The residue that gives this site its character is a glutamate near the start of the target, a negative charge beside a greasy patch of valines and a methionine. A binder here has to satisfy the charge and cover the grease together. The target is a nucleic acid binding OB-fold protein of the tRNA/helicase type, from Desulfurococcales.

Target sequence: MSSKKVLFEGVIVGFESPPGYSDPALFIQGSINNETASFYLLIPREKHNEYMRLGVGQMISGRGVIVSTEPLIIKLIGDEE

The binder is a nanobody, a single antibody domain that reaches its target mainly through three loops, CDR1, CDR2 and CDR3. Residues are numbered sequentially along each chain.

Starting nanobody sequence: QVQLQESGGGLVQAGDSLRLSCTTSGSTSSIHRVGWFRQAPGEEREFGASITSGGSTFYADSVKGRFTISRDNAKNTVYLQMNSLKAEDTAVYYCAAYVPRSRGSRVYNAYWGQGTQVTVSS

Co-folded model of the target and the binder:
């Protein structure tokens, strides 16, 4: 079984931890593979400083892997690949 | 390019209602999403609500059930109806429009209004 890779984009609407996670994530309203969605975006720990300095209202896009569907959680794997 | 103008702010009492308007002009057919954000002095900007071109709406938990976002496409205007206002709703309210940089792009430009002050006294 391979992880489902997706393209995401959207607006940062918050910084919060999804249920079951201790580190804060970005909360995004936008789309996943062109379907409208709200989702958490998990940032790898080595990228936390870079991404946690972004602000509410900024756009973000990239590639990710779906790690949960309820709640919808995407793990960041790259900006664009 | 898109220009935005907020209106409808003012001084109200706790428990009052107020409707904000965000009128857009320019390349308005290219707008993919309009959002309302707010910022109180000394605080970071906070998301309030957003509406997509397809009509999907989203709300921050802090305003859910009290605020309603809606759109009148004929007037190029997005509204934020704010009910049961509280002192903690005092802020400058900004609308933003998000437009793809090119047709089919997943990268967006954000265009911001100048803001409208909402002050809720007790």

All structures and binding effects described here are computed predictions; none has been measured, and whether any of these designs really binds is unknown.

The glutamate is Glu9. In the starting model, binder Tyr108 (CDR3) hydrogen-bonds to it and binder Arg106 (CDR3) lies against it and Leu7. Binder Tyr98 (CDR3) covers target Val11 and Met59 and hydrogen-bonds to the backbone of Gly57. In CDR2, binder Ser50 hydrogen-bonds to target Gln29, while Phe58 rests on Gln29 and Thr36. Framework residues Phe37, Arg45, Phe47 and Trp112 complete the contact. Each candidate below changes the parent, meaning the best design so far.

The first candidate is R33Y/R106I. Arg33, in CDR1, only grazes the target around Glu9 and Gln29, while Arg106 covers Leu7 and Glu9. Against the target, R33Y/R106I makes for a much worse binder, by prediction, and the parent stays. The model gives no reliable placement, so new contacts cannot be read. One plausible factor is that isoleucine removes a positive charge beside Glu9, but the two substitutions are not separated.

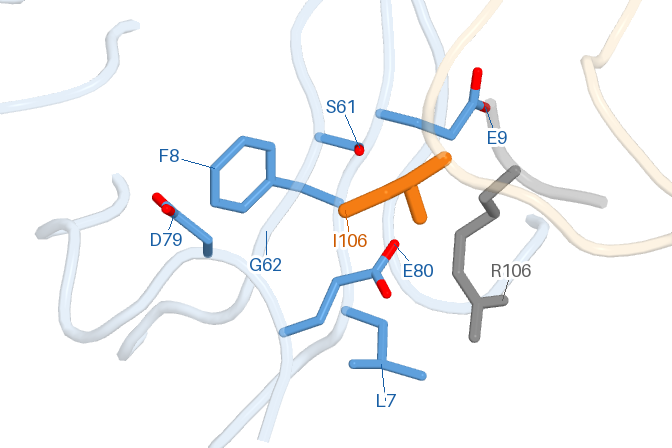
R106I placed on the parent's pose, with the old side chain gray, the new one orange and target residues, including Leu7, Glu9 and Asp79, blue. In every panel, a dashed line is a polar contact in that particular model; the text follows the consensus of the predictions, so the two can differ.

Next comes R106D/Y108M, two CDR3 substitutions. In the parent, Arg106 lies along Leu7 and Glu9, and Tyr108 hydrogen-bonds to Glu9 while covering Met59. In our computational screen, R106D/Y108M is predicted to weaken binding greatly, so the parent is kept. Again the binder cannot be placed with confidence. Aspartate probably repels Glu9, since both are negative, and methionine cannot replace tyrosine's side-chain hydrogen bond.

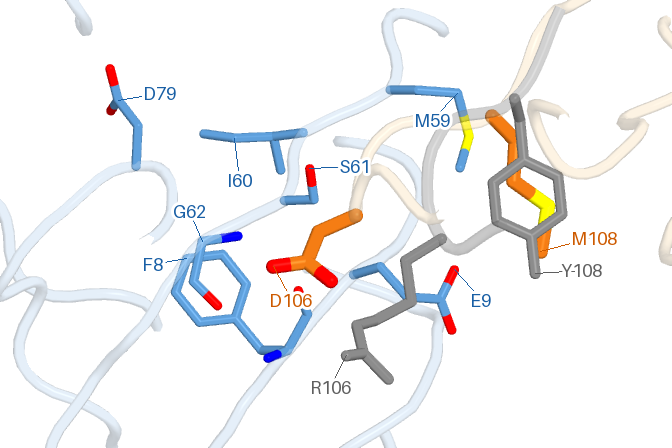
R106D and Y108M placed on the parent's pose, near target Glu9, Met59 and Ser61.

S50Y/R106Y pairs a CDR2 substitution with a CDR3 one. Ser50 is small and hydrogen-bonds to target Gln29; Arg106 has its usual place by Leu7 and Glu9. With S50Y/R106Y in place, predicted binding falls sharply, and the parent stands. No dependable interface emerges from the model. Tyrosine is much bulkier than serine and may crowd position 50, though the loss of arginine's charge at 106 could matter as much.

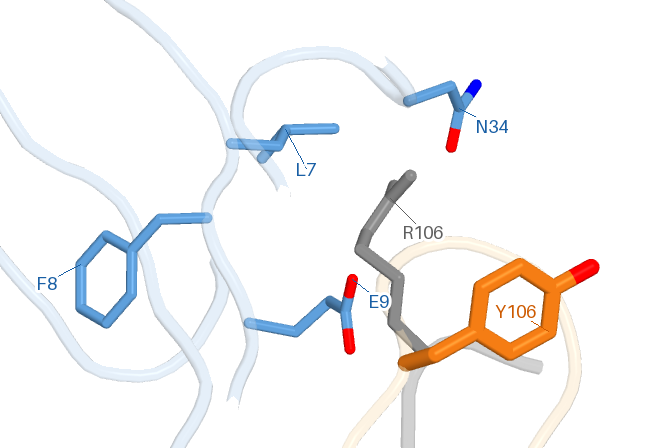
R106Y placed on the parent's pose, with target Leu7, Phe8, Glu9 and Asn34.

R33T/F58H changes CDR1 and CDR2. Arg33 touches the target only lightly, whereas Phe58 lies on Gln29 and Thr36. It is binding to the target that is assessed for the R33T/F58H variant; the variant is predicted to bind far less strongly than the parent, which is retained. Its pose is too uncertain to yield contacts. Threonine is shorter than arginine and uncharged, so it probably reaches Glu9 less well; the share due to histidine is unknown.

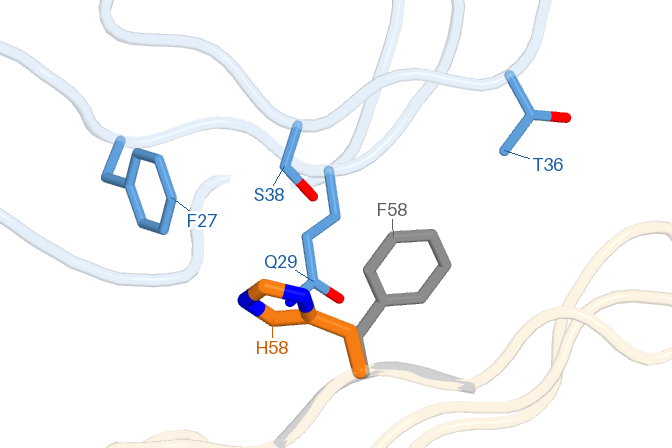
F58H placed on the parent's pose, beside target Phe27, Gln29, Thr36 and Ser38.

R33H/F58Y alters the same two positions. The old residues are the lightly touching Arg33 and Phe58, with its hold on Gln29 and Thr36. Against the target, R33H/F58Y makes for a much worse binder in the predictions, and the parent does not change. The modelled pose is again unreliable. Tyrosine differs from phenylalanine by just a hydroxyl, so the size of the drop is hard to explain from the contacts, and neither substitution can be singled out.

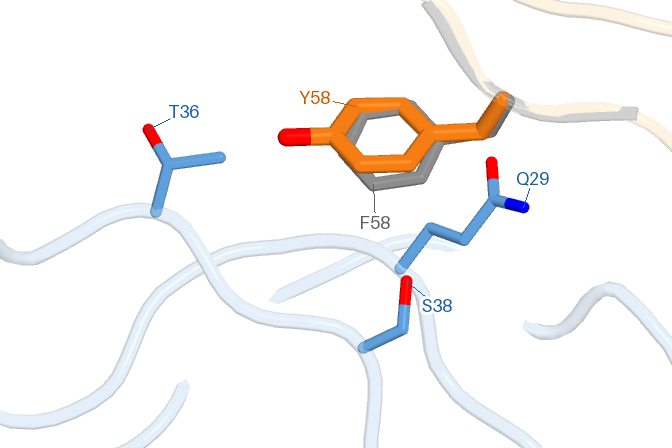
F58Y placed on the parent's pose, beside target Gln29, Thr36 and Ser38.

The candidate Y98N/V107G stays within CDR3. Tyr98 covers Val11 and Met59 and hydrogen-bonds to the backbone of Gly57; Val107 only brushes Ser61 and Glu80. In our computational screen, Y98N/V107G is predicted to weaken binding greatly, leaving the parent in place. No trustworthy contacts replace the old ones. Asparagine is small and polar, so it likely covers the greasy Val11 and Met59 poorly, though glycine at 107 may also contribute.

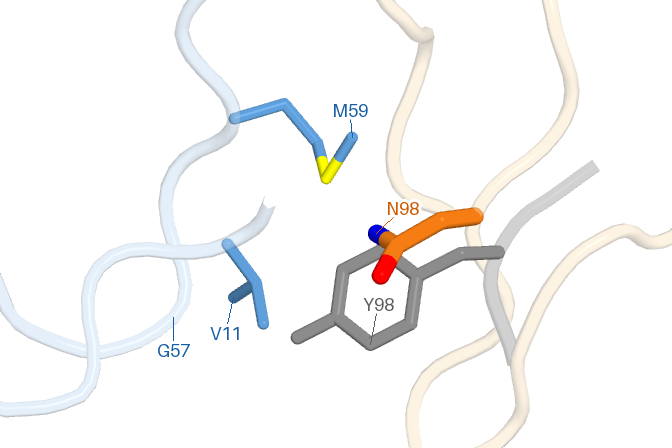
Y98N in close-up, with target Val11, Gly57 and Met59.

H32K/S50L combines CDR1 and CDR2. His32 has no steady contact with the target, and Ser50 hydrogen-bonds to Gln29. With H32K/S50L in place, predicted binding rises by a large margin, and this design becomes the parent. Leu50 gives up the hydrogen bond and settles on Val11, while Lys32 still has no steady partner. Phe47 loses its contact with Gln29 and Phe58 its contact with Thr36. A likely reason is that leucine suits a greasy neighbor like valine, although lysine's share is not isolated.

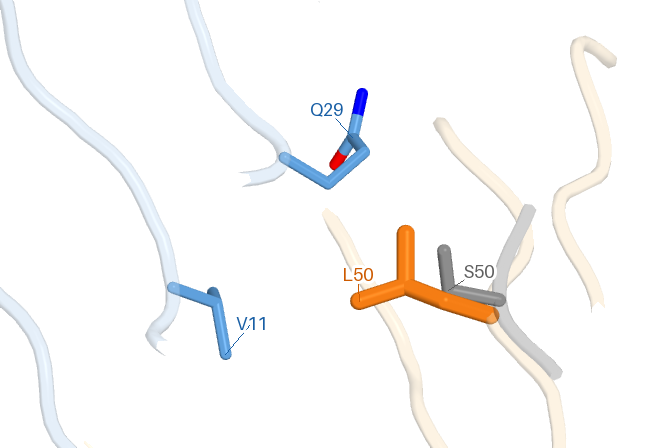
S50L in close-up, with target Val11 and Gln29.

K32R/L50N/Y98R touches all three loops. Lys32 is free of steady contacts, Leu50 covers Val11, and Tyr98 spans Val11, Gly57 and Met59 with its hydrogen bond to the Gly57 backbone. It is binding to the target that is assessed for the K32R/L50N/Y98R variant; the variant is predicted to bind far less strongly than the parent, which remains. The new interface cannot be modelled securely. Both L50N and Y98R probably put polar groups where the target is greasy, and the trio leaves their shares unknown.

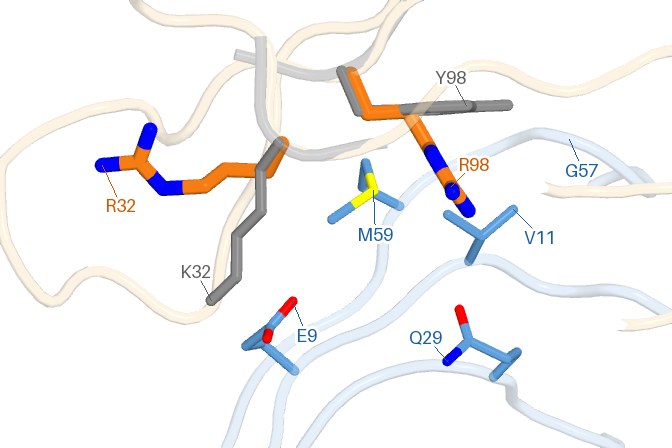
Y98R and K32R placed on the parent's pose, near target Glu9, Val11, Gln29 and Met59.

In R33N/Y108F, Arg33 now starts from a stronger position: in this parent it forms a salt bridge with Glu9 and hydrogen-bonds to Gln29. Tyr108 lies on Glu9 and Met59. Against the target, R33N/Y108F makes for a much worse binder, by prediction, so the parent holds. Asn33 merely skims Val11 and Met59, Phe108 keeps only Met59, and the pose shifts, costing Arg106 its hold on Leu7 and Glu9. Phe58 picks up Thr36. The likely cost is the lost charge pairing with Glu9.

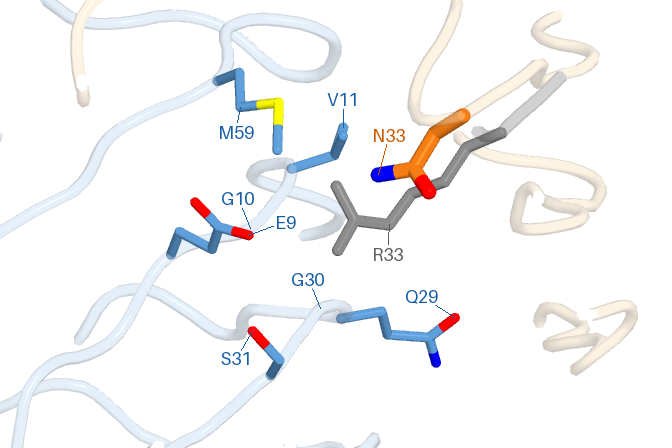
R33N in close-up, with target Glu9, Val11, Gln29 and Met59.

K32Y/Y108L replaces Lys32, which has no steady contact, and Tyr108, which covers Glu9 and Met59. In our computational screen, K32Y/Y108L is predicted to weaken binding greatly, and the parent is unchanged. Tyr32 finds no steady contact either. Leu108 stays on Met59 and its backbone hydrogen-bonds to Gln58 and to the Met59 backbone. The pose shifts: Arg33 and Leu50 gain Met59 and Phe37 gains Val11, but Arg106 leaves Leu7 and Glu9. Leucine cannot offer tyrosine's polar group, which may leave Glu9 less well served.

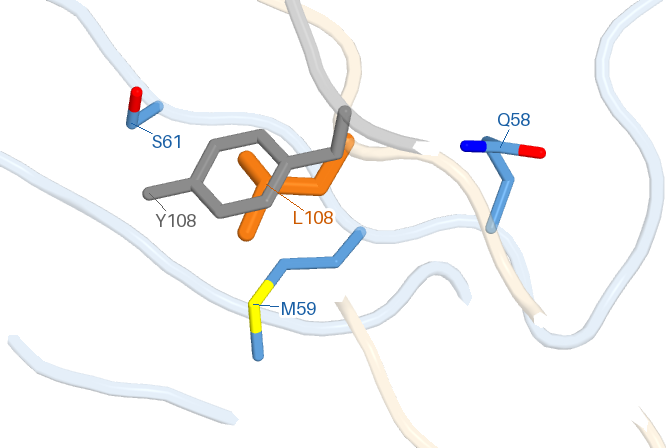
Y108L with the parent binder laid onto the new pose, near target Gln58, Met59 and Ser61.

Y98F/R106I returns to CDR3. Tyr98 covers Val11, Gly57 and Met59 and hydrogen-bonds to the Gly57 backbone; Arg106 lies on Leu7 and Glu9. With Y98F/R106I in place, predicted binding falls sharply, and the parent stays. The pose is too doubtful to interpret. Phenylalanine keeps the ring but lacks the hydroxyl, so the Gly57 hydrogen bond is probably lost, along with arginine's charge at 106.

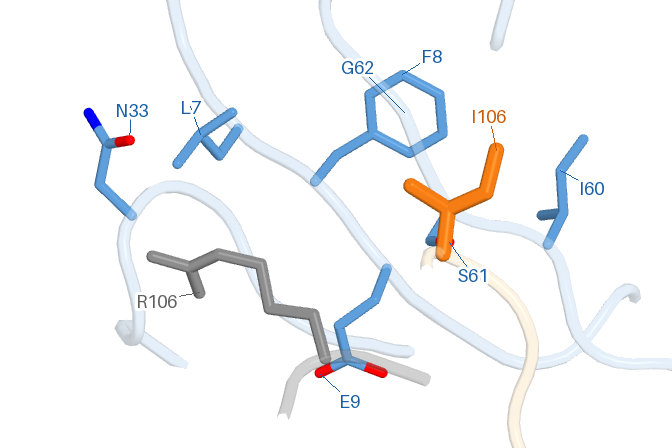
R106I placed on the parent's pose, near target Leu7, Glu9, Ile60 and Ser61.

F58N/V107L joins CDR2 and CDR3. Phe58 now rests on Gln29 alone, and Val107 brushes Ser61. It is binding to the target that is assessed for the F58N/V107L variant; the variant is predicted to bind more strongly than the parent, by a plain margin, and takes its place. Asn58 hydrogen-bonds to Gln29 and to the backbones of Gly30 and Ala37, while Leu107 has no steady contact. The pose shifts: Arg106 trades Leu7 and Glu9 for Ser61, and Arg45 loses its hydrogen bond to the Val56 backbone. Asparagine's polarity probably suits this polar strip, though V107L is not tested apart.

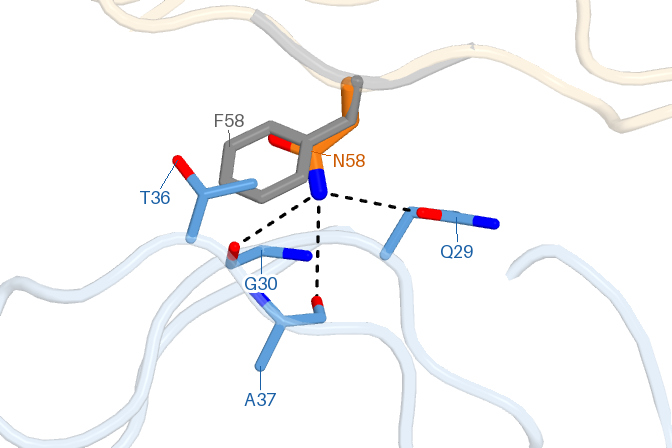
F58N with the parent binder laid onto the new pose, near target Gln29, Gly30, Thr36 and Ala37.

S105T/Y108H follows, again in CDR3. Ser105 only skims Ser61, and Tyr108 covers Met59 and Ile60. Against the target, S105T/Y108H makes for a worse binder in the predictions, a plain drop, so the parent is kept. Thr105 still skims Ser61. His108 hydrogen-bonds to Ser61, and its backbone bonds to Gln58 and the Met59 backbone; it also covers Met59, Ile60 and Ser61. Leu107 gains Leu54. Against these gains, Arg106 loses a salt bridge with Asp79, which may account for part of the drop.

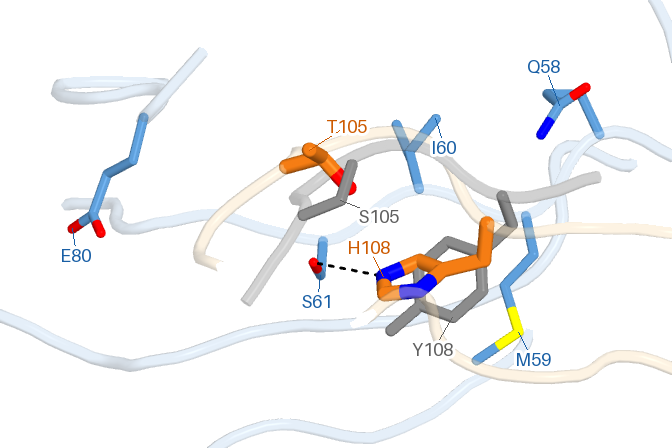
Y108H and S105T in close-up, with target Gln58, Met59, Ile60 and Ser61.

L50S/N58F puts the starting residues back at two CDR2 positions. Leu50 covers Val11 and Gln29, and Asn58 holds its hydrogen bonds to Gln29 and the Gly30 and Ala37 backbones. In our computational screen, L50S/N58F is predicted to weaken binding greatly, and the parent remains. Ser50 has no steady contact; Phe58 covers Gln29, Gly30 and Thr36. Arg33 loses its salt bridge with Glu9 and its contact with Gly30, and Tyr108 loses Ile60. Serine is probably too small and polar to cover Val11, while phenylalanine cannot replace asparagine's hydrogen bonds.

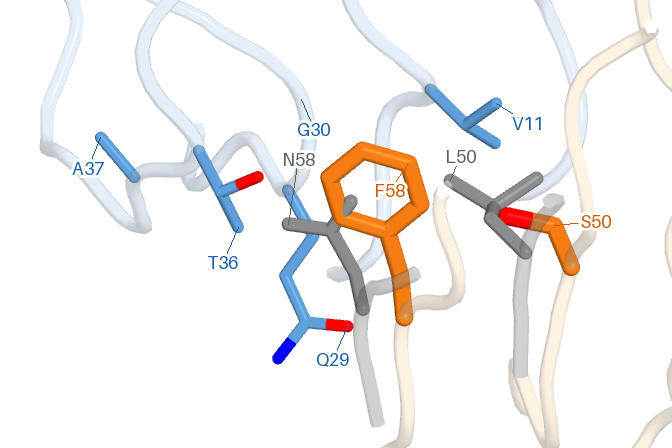
N58F and L50S in close-up, with target Val11, Gln29, Gly30 and Ala37.

L50F/Y98F places phenylalanine at two sites. Leu50 covers Val11 and Gln29; Tyr98 spans Val11, Gly57, Gln58 and Met59 and hydrogen-bonds to the Gly57 backbone. With L50F/Y98F in place, predicted binding falls sharply, and the parent stands. The model settles on no credible arrangement. The missing hydroxyl at 98 is a reasonable suspect, but L50F is present too.

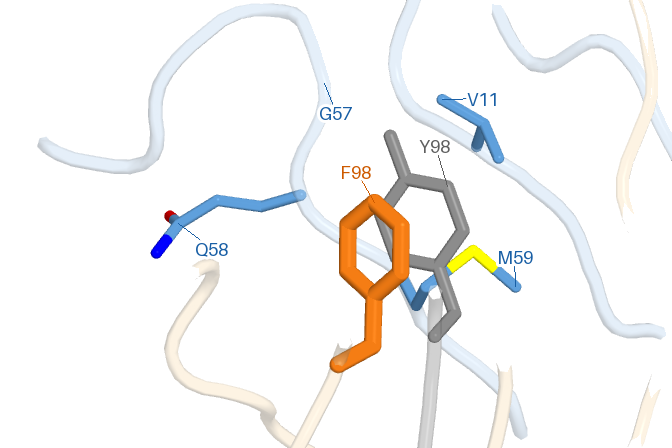
Y98F in close-up, with target Val11, Gly57, Gln58 and Met59.

Y98R/R106L is another CDR3 pair. Tyr98 has the contacts just described. Arg106 forms a salt bridge with Asp79, lies on Ser61 and Gly62, and bonds backbone to backbone with Ser61. It is binding to the target that is assessed for the Y98R/R106L variant; the variant is predicted to bind far less strongly than the parent, which is retained. No secure contacts can be described. Leucine has no charge to pair with Asp79, and arginine is probably a poor cover for Val11 and Met59.

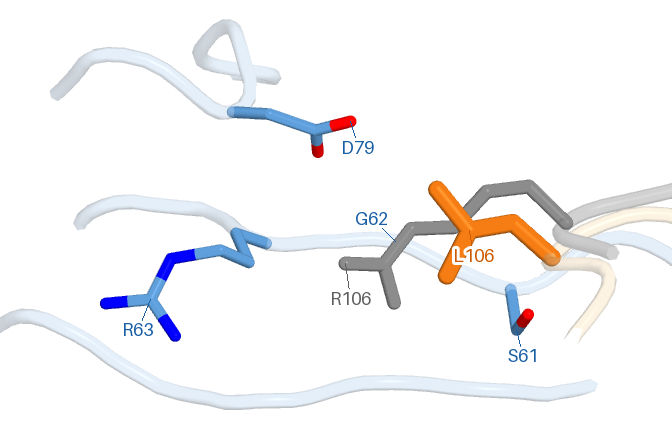
R106L placed on the parent's pose, near target Ser61, Gly62, Arg63 and Asp79.

L50F/N58P/S105R begins from Leu50 on Val11 and Gln29, Asn58 with its hydrogen bonds, and Ser105 skimming Ser61. Against the target, L50F/N58P/S105R makes for an essentially unchanged binder, by prediction, and the parent is kept. Phe50 covers Gly10, Val11 and Met59; Pro58 lies on Gln29, Gly30 and Thr36; Arg105 still skims Ser61. Phe47 gains Val11, and Thr52 gains Glu9 and Gly30, but Arg33 loses its Glu9 salt bridge and its contact with Gly30. Added greasy contact may offset the lost polar bonds.

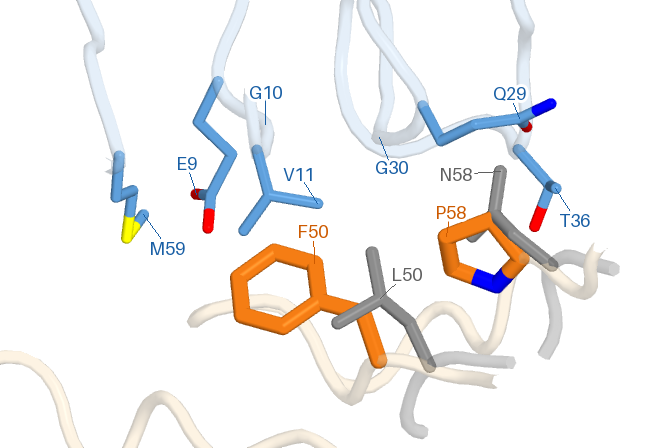
N58P and L50F in close-up, with target Val11, Gln29, Gly30 and Met59.

R33Y/T52S/S105T spans the three loops. Arg33 forms a salt bridge with Glu9 and covers Gly30 and Met59, Thr52 has no steady contact, and Ser105 skims Ser61. In our computational screen, R33Y/T52S/S105T is predicted to strengthen binding by a plain margin, and it becomes the parent. Tyr33 hydrogen-bonds to Glu9 and covers Glu9 and Met59; Ser52 and Thr105 behave as their predecessors did. Lys32 gains a salt bridge with Glu9 and Phe47 gains Val11. Leu50 exchanges Val11 and Gln29 for Met59, and Tyr98 loses Val11. Tyrosine probably helps by pairing an aromatic face with a polar group, while Lys32 supplies the charge.

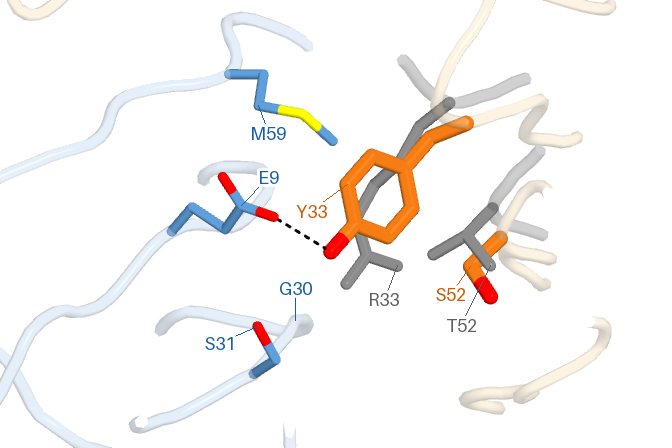
R33Y and T52S in close-up, with target Glu9, Gly30, Ser31 and Met59.

This is the best design overall, predicted to bind far more strongly than the start. It carries H32K, R33Y, S50L, T52S, F58N, S105T and V107L.

Final nanobody sequence: QVQLQESGGGLVQAGDSLRLSCTTSGSTSSIKYVGWFRQAPGEEREFGALISSGGSTNYADSVKGRFTISRDNAKNTVYLQMNSLKAEDTAVYYCAAYVPRSRGTRLYNAYWGQGTQVTVSS

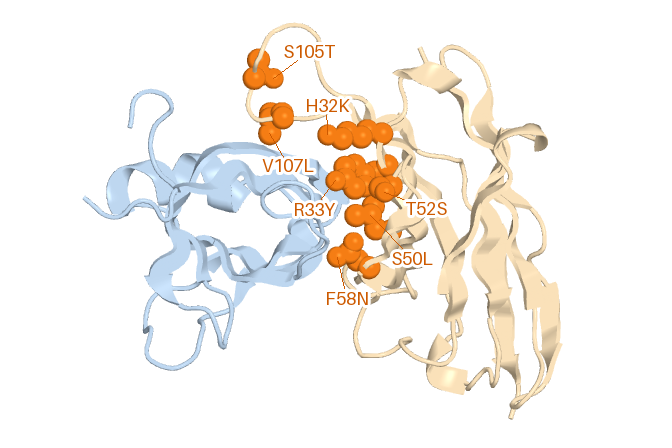
The whole final complex, with the target pale blue, the binder pale orange and the side chains that differ from the start shown as orange spheres.

What does this target want from a binder? The predictions favor answering Glu9 with both charge and polarity: in the final model Lys32 forms the salt bridge, and Tyr33 and Tyr108 hydrogen-bond to it. Position 33 depends on context, since tyrosine appears in a losing pair with R106I and in the final design. Threonine, histidine and asparagine there appear only in losing pairs.

In CDR3, the predictions favor keeping Tyr98, Arg106 and Tyr108. Every candidate that replaces any of them scores lower, whether the newcomer is greasy, polar or charged, but always alongside another substitution, so the blame is shared. Tyr98 offers a ring for Met59 and a hydrogen bond to the Gly57 backbone. Arg106 ends up paired with Glu50 and bonded to Tyr51, a job for a long, positive side chain.

In CDR2, position 50 favors a greasy side chain: leucine does well, phenylalanine is tolerated in one combination, and serine, asparagine and tyrosine sit in weaker designs. Position 58 favors asparagine, which bonds to Gln29 and the nearby backbone, though proline holds level in company. Leu107, which touches Leu54 and Gln58 in the final model, arrives with F58N, so its own value is unproven. Framework residues Phe37, Phe47 and Trp112 also line the interface, but no substitution tests them.

The things to avoid, as far as these predictions go, are a negative charge near Glu9, small or polar residues facing Val11 and Met59, and trading away the CDR3 tyrosines or Arg106.